Engineer: The target is a cytidine deaminase from Alteromonadaceae, possibly just one domain of it: MINFSVQSIPVVGTITEDTSVHALSCQEKRKIVRRTIVQQRRNRKINLLENLKSAALNAQRHAYAPYSKFKVGAALEANDGNVYYGCNVENAAYPLGQCAEATAIGSMIVQGATSIKQIVIASPTETYCYPCGGCRQKIAEFADKSTPVVMITPDGKSISTTVGELLPQGFTLTPQR

The starting design is a 63-residue minibinder: QEYKDFSEAGYYAVEIAKDYGKSSPEDVRKIVKEMMKEIDDDPDEDYDKEILKLIMKQVKKYF

The two are predicted to dock like this:
Amino acid sequence: MINFSVQSIPVVGTITEDTSVHALSCQEKRKIVRRTIVQQRRNRKINLLENLKSAALNAQRHAYAPYSKFKVGAALEANDGNVYYGCNVENAAYPLGQCAEATAIGSMIVQGATSIKQIVIASPTETYCYPCGGCRQKIAEFADKSTPVVMITPDGKSISTTVGELLPQGFTLTPQR
Amino acid sequence: QEYKDFSEAGYYAVEIAKDYGKSSPEDVRKIVKEMMKEIDDDPDEDYDKEILKLIMKQVKKYF
Repeated sequence: MINFSVQSIPVVGTITEDTSVHALSCQEKRKIVRRTIVQQRRNRKINLLENLKSAALNAQRHAYAPYSKFKVGAALEANDGNVYYGCNVENAAYPLGQCAEATAIGSMIVQGATSIKQIVIASPTETYCYPCGGCRQKIAEFADKSTPVVMITPDGKSISTTVGELLPQGFTLTPQR
Repeated sequence: QEYKDFSEAGYYAVEIAKDYGKSSPEDVRKIVKEMMKEIDDDPDEDYDKEILKLIMKQVKKYF
């Protein structure tokens, strides 16, 4: 049985009518509050990205690259809410070198976090420094296909892509229990 | 501008609670938390905690 609620007709019609014409509905009030929540979520993500860029640039300055002089920095946000960072470490035997991304991942893992929410890579030149194929696989081990990968240059230019775009058919294995 | 946004959100969160016949800061908090859960625009638990804290700082001025 459908109950018809008696809608209250305002007892003082003209006063209530004037108030109703100028008053926001509950739904309009909710839209205002929702707008603030959405805007502030976006603002906090922008601030975190700027923090990651700064961390990557700072890590880059410490890169050990005496042979190539090609210094790369990386910073990532992990699923624990923390920022981890690293820089490339060259070796005279180049295949033994460690990329900035792997260094940052190593720092994440030592602290017990295992998932990358986003990663920033700082190029030493105005050409974006995309991860090499091996580093794409290393990132993909700890990330979803949608995980953002952001490359930045010294003059503040940036480009964003995802792990899935960088490594569309990456090698995977199912962990054993 | 951020402060103005939180002041406006706090004011209208209180007004929404009044529309539901509620009048405590705890009731306002529950309403705002429910709204955060309803919004599927890039939710983040840690950011939402801080956003809620800042809204409730404004809300408490009305009590």

How does it sit?

Analyst: Every structure and binding effect here is computed, and none has been measured. The binder lies along a target helix rich in arginine and lysine. Its first helix covers target C26 to Q40, with Y12 and I16 against K29. Its second helix meets target R30 to I37, while the following loop and third helix surround target R41, R44 and K45.

Engineer: The first trial is P43Y, at a binder loop proline that only grazes target R41. What happens?

Analyst: No real change is expected. The tyrosine rests against R41, while binder D42 trades its salt bridge to target K45 for one to target R42. The starting sequence remains the working design.

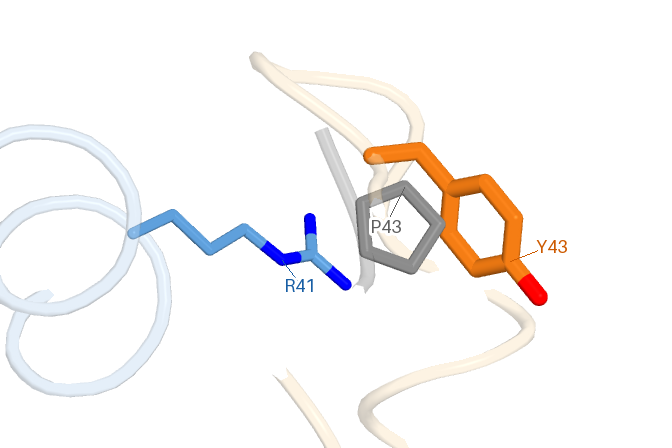
P43Y beside target R41, with the old side chain gray, the new one orange and target residues blue. Throughout, dashed lines are the polar contacts of just the one model drawn; the text goes by what most predictions agree on, which may be fewer bonds.

Engineer: Next come F6H, D48L and E50Y together. Binder F6, in the first helix, lies against target Q40. In the third, D48 pairs with target R41 and E50 touches target R44.

Analyst: These are expected to hurt badly and are dropped. The binder has no reliable predicted placement. Removing acids beside arginines may contribute, but the mutations can't be judged separately.

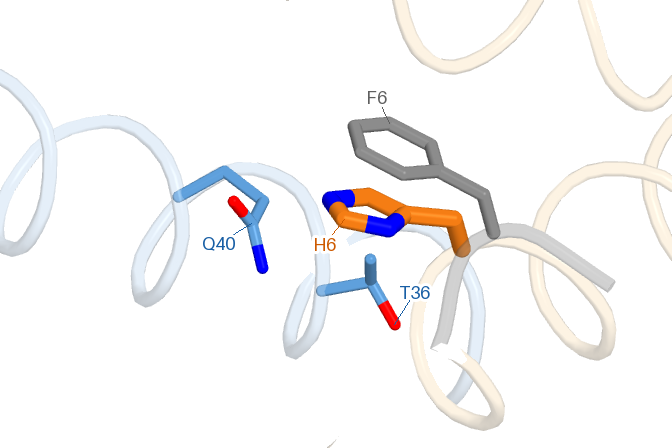
F6H with target T36 and Q40.

Engineer: What about E15Q? That first-helix glutamate packs against target K29 and forms a salt bridge with it.

Analyst: It should make little difference and isn't kept. Glutamine preserves the packing without the charge, perhaps enough because binder D19 also pairs with K29.

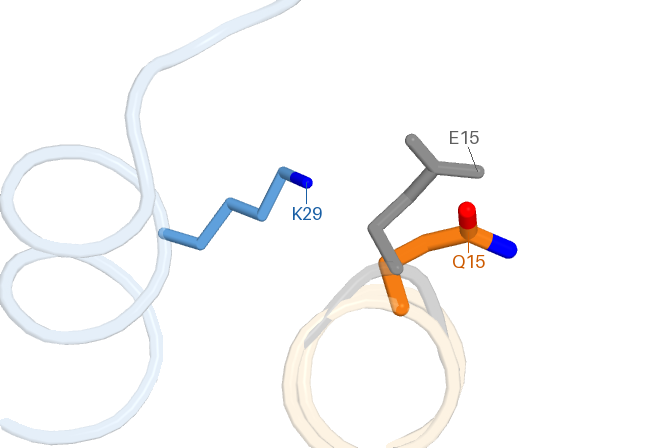
E15Q with target K29.

Engineer: Y47I changes a third-helix tyrosine lying against target R44 and K45.

Analyst: That is expected to help, and it enters the working design. Isoleucine keeps those neighbors and adds target R41 and L48. A compact, branched hydrocarbon probably fits better among the leucine and the long aliphatic stems of the basic residues. Farther away, binder E8 picks up target V12.

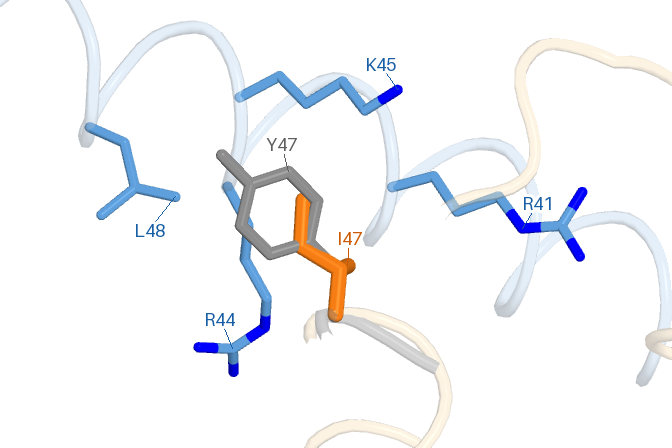
Y47I with target R41, R44, K45 and L48, the old binder superimposed on the new pose.

Engineer: And K18Q, in the first helix, where the lysine has no lasting contact with the target?

Analyst: Predicted binding holds level, so lysine stays. Glutamine doesn't engage the target either. Binder E8 loses target V12, suggesting that contact matters little.

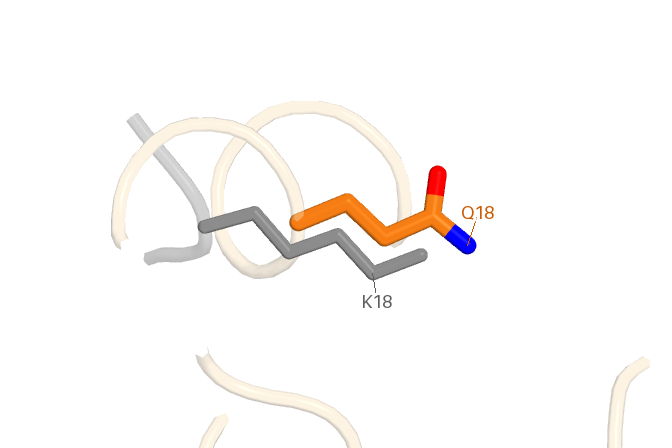
K18Q, with no target residue close enough to draw.

Engineer: D44S replaces a loop aspartate that forms a salt bridge with target K117.

Analyst: It is expected neither to help nor to hurt, and is left out. Serine merely brushes target K45, so the K117 bridge appears dispensable.

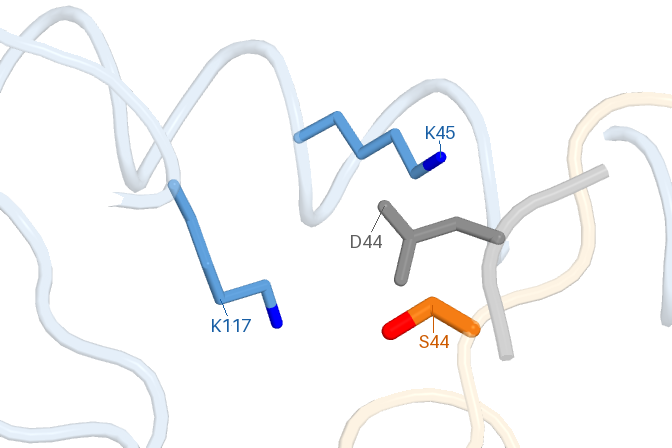
D44S with target K45 and K117.

Engineer: Now E15Q, E38D and I47D. Binder E15 pairs with target K29, second-helix E38 with target R30, and I47 nestles among target R41, R44, K45 and L48.

Analyst: This combination is expected to hurt, so it is set aside. Q15 still touches K29, D38 bridges to target R34 instead, and D47 pairs with R44 but gives up its other packing. That lost nonpolar contact is a plausible cause, though this trial doesn't isolate it.

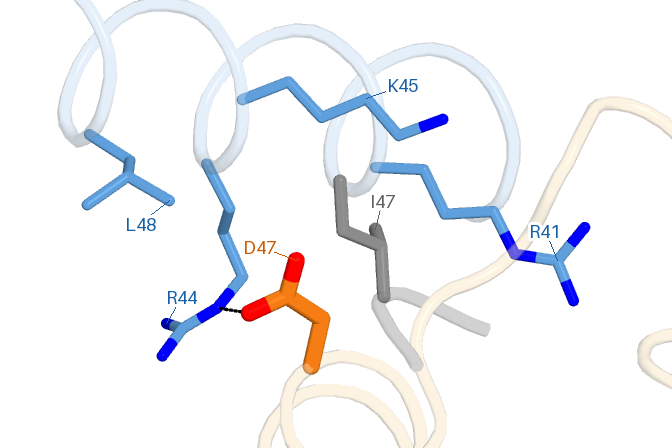
I47D with target R41, R44, K45 and L48.

Engineer: How about Y12N, D19M and D42W? Binder Y12 lies against target L24, K29 and I32. D19 touches target C26 and pairs with K29. In the loop, D42 holds target K45 through packing, a salt bridge and a backbone hydrogen bond.

Analyst: Expect them to hurt severely; none is kept. No dependable pose emerges, so the new contacts are unknown. Losing a large aromatic surface and acidic partners for the lysines could each matter.

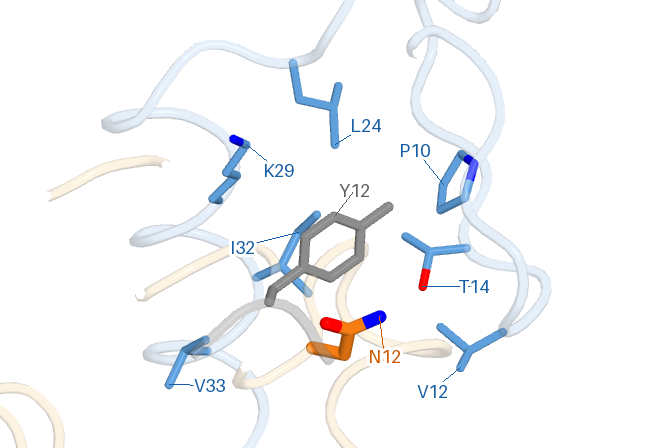
Y12N, superimposed on the earlier pose, with target P10, V12, T14, L24, K29, I32 and V33.

Engineer: Then Y12M, Y20F and E50A. Besides Y12's contacts with target L24, K29 and I32, binder Y20 touches target C26 and hydrogen-bonds to R30, while E50 packs and pairs with target R44.

Analyst: They are expected to hurt a great deal and are discarded. The binder shifts, M12 settles against target I32 and V33, and neither F20 nor A50 keeps a stable contact. Phenylalanine lacks the hydroxyl for hydrogen bonding, and alanine lacks the charge. The first helix may have lost its anchors, but the blame can't be divided.

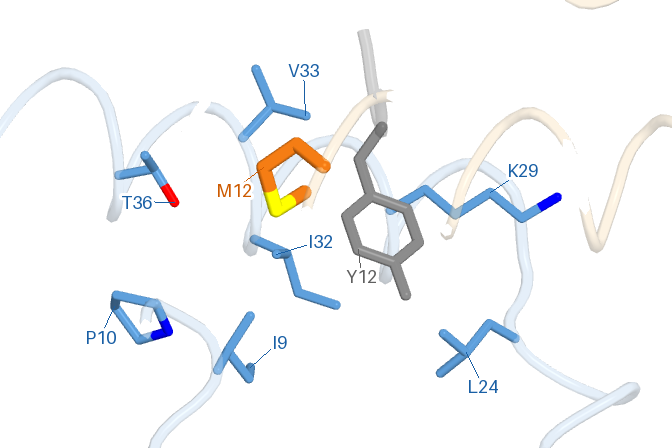
Y12M with target I9, P10, L24, K29, I32, V33 and T36.

Engineer: D41E lengthens a loop acid that touches target V38, pairs with R42 and makes a backbone hydrogen bond with R41.

Analyst: The expected effect is negligible, and aspartate stays. Glutamate retains the V38 and R41 contacts but pairs with target R34, while binder D42 takes over R42. With so many arginines nearby, partners seem interchangeable.

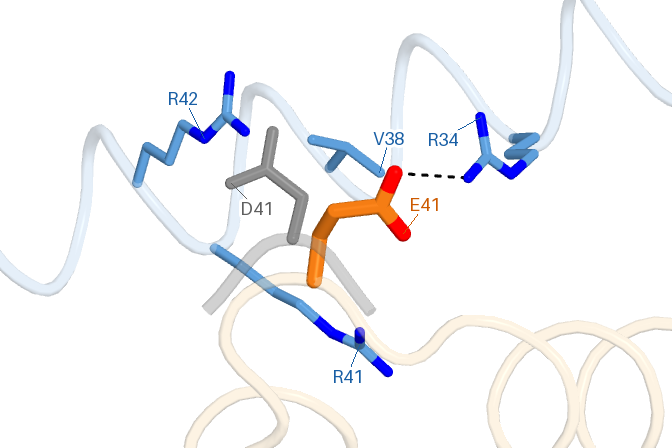
D41E with target R34, V38, R41 and R42.

Engineer: What does E38A do, where the binder's glutamate bridges to target R30?

Analyst: Predicted binding is about the same, and the mutation isn't adopted. Alanine makes no persistent contact, so this bridge apparently contributes little.

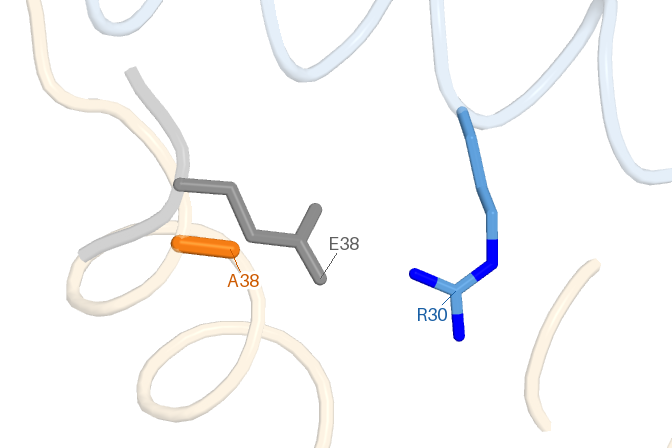
E38A with target R30.

Engineer: Take Y11E, D41A and I51L. First-helix Y11 has no regular target partner, D41 contacts target V38, R41 and R42, and third-helix I51 lies against target Q40 and R41.

Analyst: The set is expected to hurt and isn't carried forward. E11 finds no partner, A41 only packs against R41, and L51 adds target R44. Binder M36 also loses its backbone hydrogen bond with R41. A looser hold around the loop might explain it, though any of these mutations could be responsible.

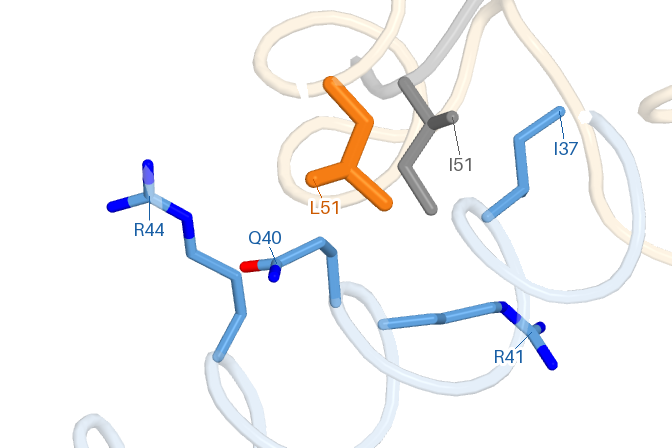
I51L with target I37, Q40, R41 and R44.

Engineer: D48E alters the third-helix aspartate paired with target R41.

Analyst: No appreciable shift is expected, so D48 remains. Glutamate makes the same bridge, suggesting either length serves. Binder D41 also pairs with R41, but loses its backbone bond there and its contact with target V38.

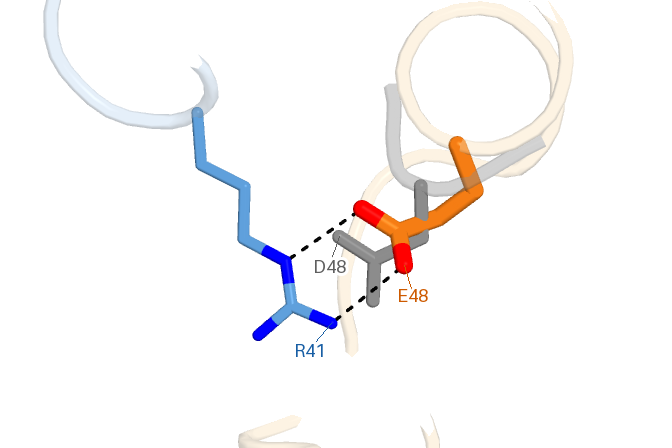
D48E with target R41.

Engineer: Consider V28T, I39T and P43G. Second-helix V28 has no sustained target contact. In the loop, I39 packs against target R34, I37 and R41, with a backbone hydrogen bond to R41, and P43 skims target R41 and K45.

Analyst: Together they are expected to help, and all join the working design. T39 lies against target R34 and V38 and hydrogen-bonds to R41, which binder D41 now packs and pairs with. G43 hardly touches R41, and T28 stays out of contact. A small polar residue and a more flexible backbone may let the loop settle around that arginine, but the credit belongs to the group.

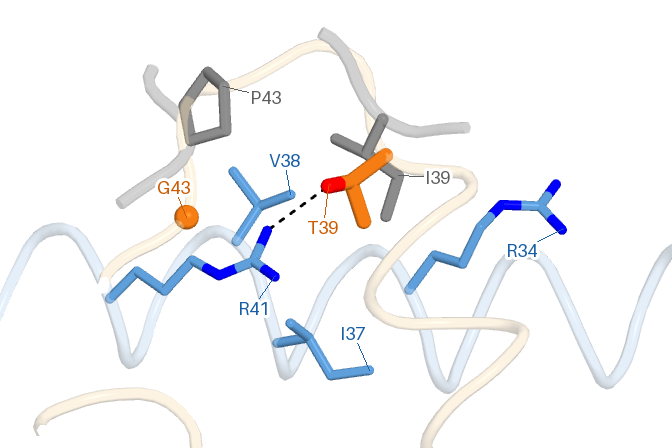
I39T and P43G with target R34, I37, V38 and R41.

Engineer: D46N changes a third-helix aspartate that forms a salt bridge with target K117.

Analyst: This one is expected to help and is kept. Asparagine exchanges the bridge for a hydrogen bond to the backbone of target N79. Its amide can donate a hydrogen bond, unlike a carboxylate, and being neutral may suit a spot near target E77 and D80.

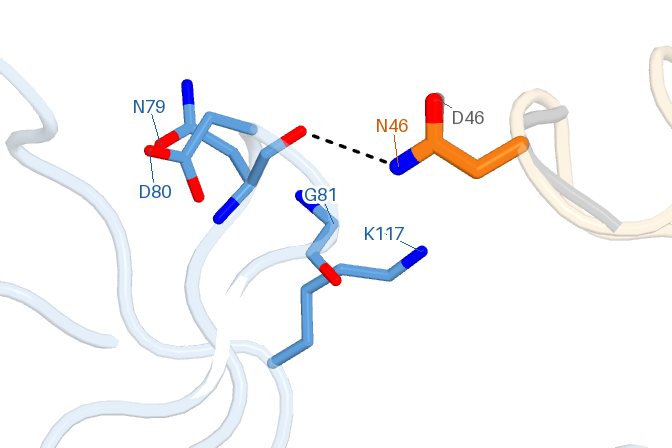
D46N with target N79, D80, G81 and K117.

Engineer: What of M36L, D42K and I55N? Second-helix M36 touches target I37 and has a backbone hydrogen bond with R41. D42 has one with target K45, and third-helix I55 just reaches I37.

Analyst: They are expected to hurt considerably, so the working design stands. L36 keeps the methionine's contacts, N55 hydrogen-bonds to target Q40, and K42 loses touch with the target. Lysine may be repelled by this basic surface, or a polar residue at 55 may disturb the binder's own packing; neither is tested alone.

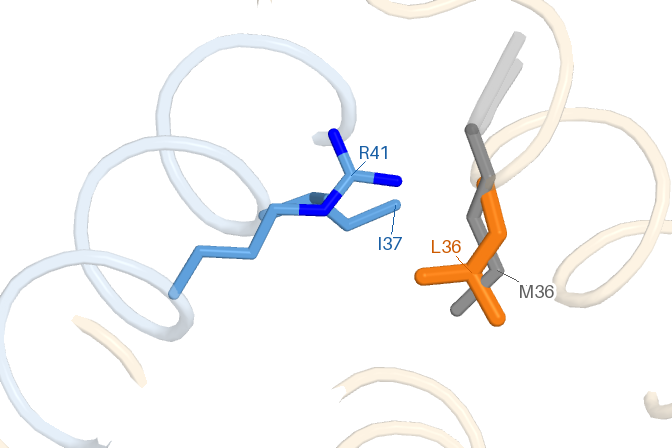
M36L with target I37 and R41.

Engineer: I47Y restores the original tyrosine, where isoleucine now packs against target R41, R44 and K45.

Analyst: Going back is expected to hurt, and isoleucine stays. Tyrosine touches R44 and K45 but misses R41, and binder D42 loses its backbone bond with K45. This agrees with the earlier swap: the ring seems to fit less well.

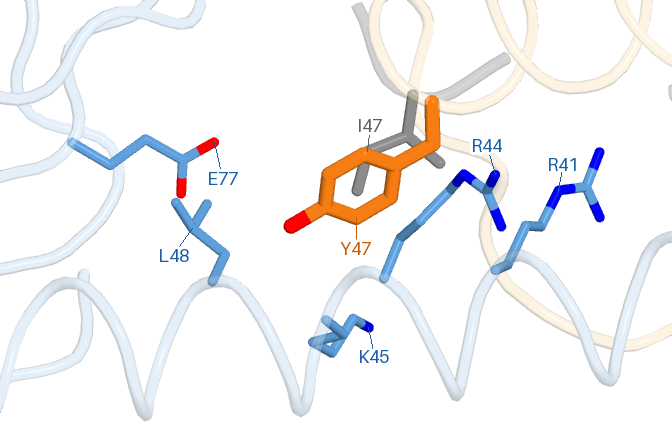
I47Y with target R41, R44, K45, L48 and E77.

Engineer: Which design comes out best overall?

Analyst: The one carrying V28T, I39T, P43G, D46N and Y47I. It has a confidently modelled interface and is predicted to bind far better than the start: QEYKDFSEAGYYAVEIAKDYGKSSPEDTRKIVKEMMKETDDDGDENIDKEILKLIMKQVKKYF

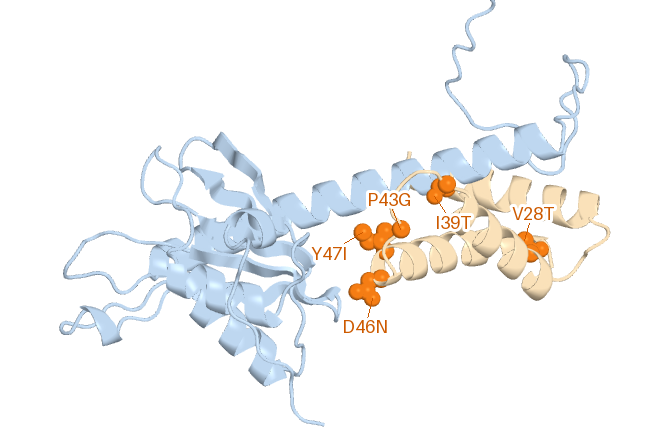
The final complex, with the target pale blue, the binder pale orange and side chains that differ from the start as orange spheres.

Engineer: So what does this target want from a binder?

Analyst: The predictions favor close packing along its basic helix, especially around target R41, R44 and K45. The clearest preferences are isoleucine over tyrosine at binder 47, and asparagine over aspartate at 46, facing the backbone of target N79. Threonine at 39 and glycine at 43 are favored as a package with T28.

They also favor keeping the binder's aromatic F6, Y12 and Y20, its acids at 19, 42, 48 and 50, and the nonpolar contacts of I16, M35, M36 and I51. That advice is less certain, resting on combined mutations or modelled contacts alone.

Salt bridges aren't automatically valuable: those from binder 15, 38 and 44 can each go with little predicted cost, and either acid serves at 41 or 48. The predictions caution against an acid replacing the packing at 47, a positive charge at 42, and stripping several aromatic or acidic contacts at once, though each warning comes from grouped mutations.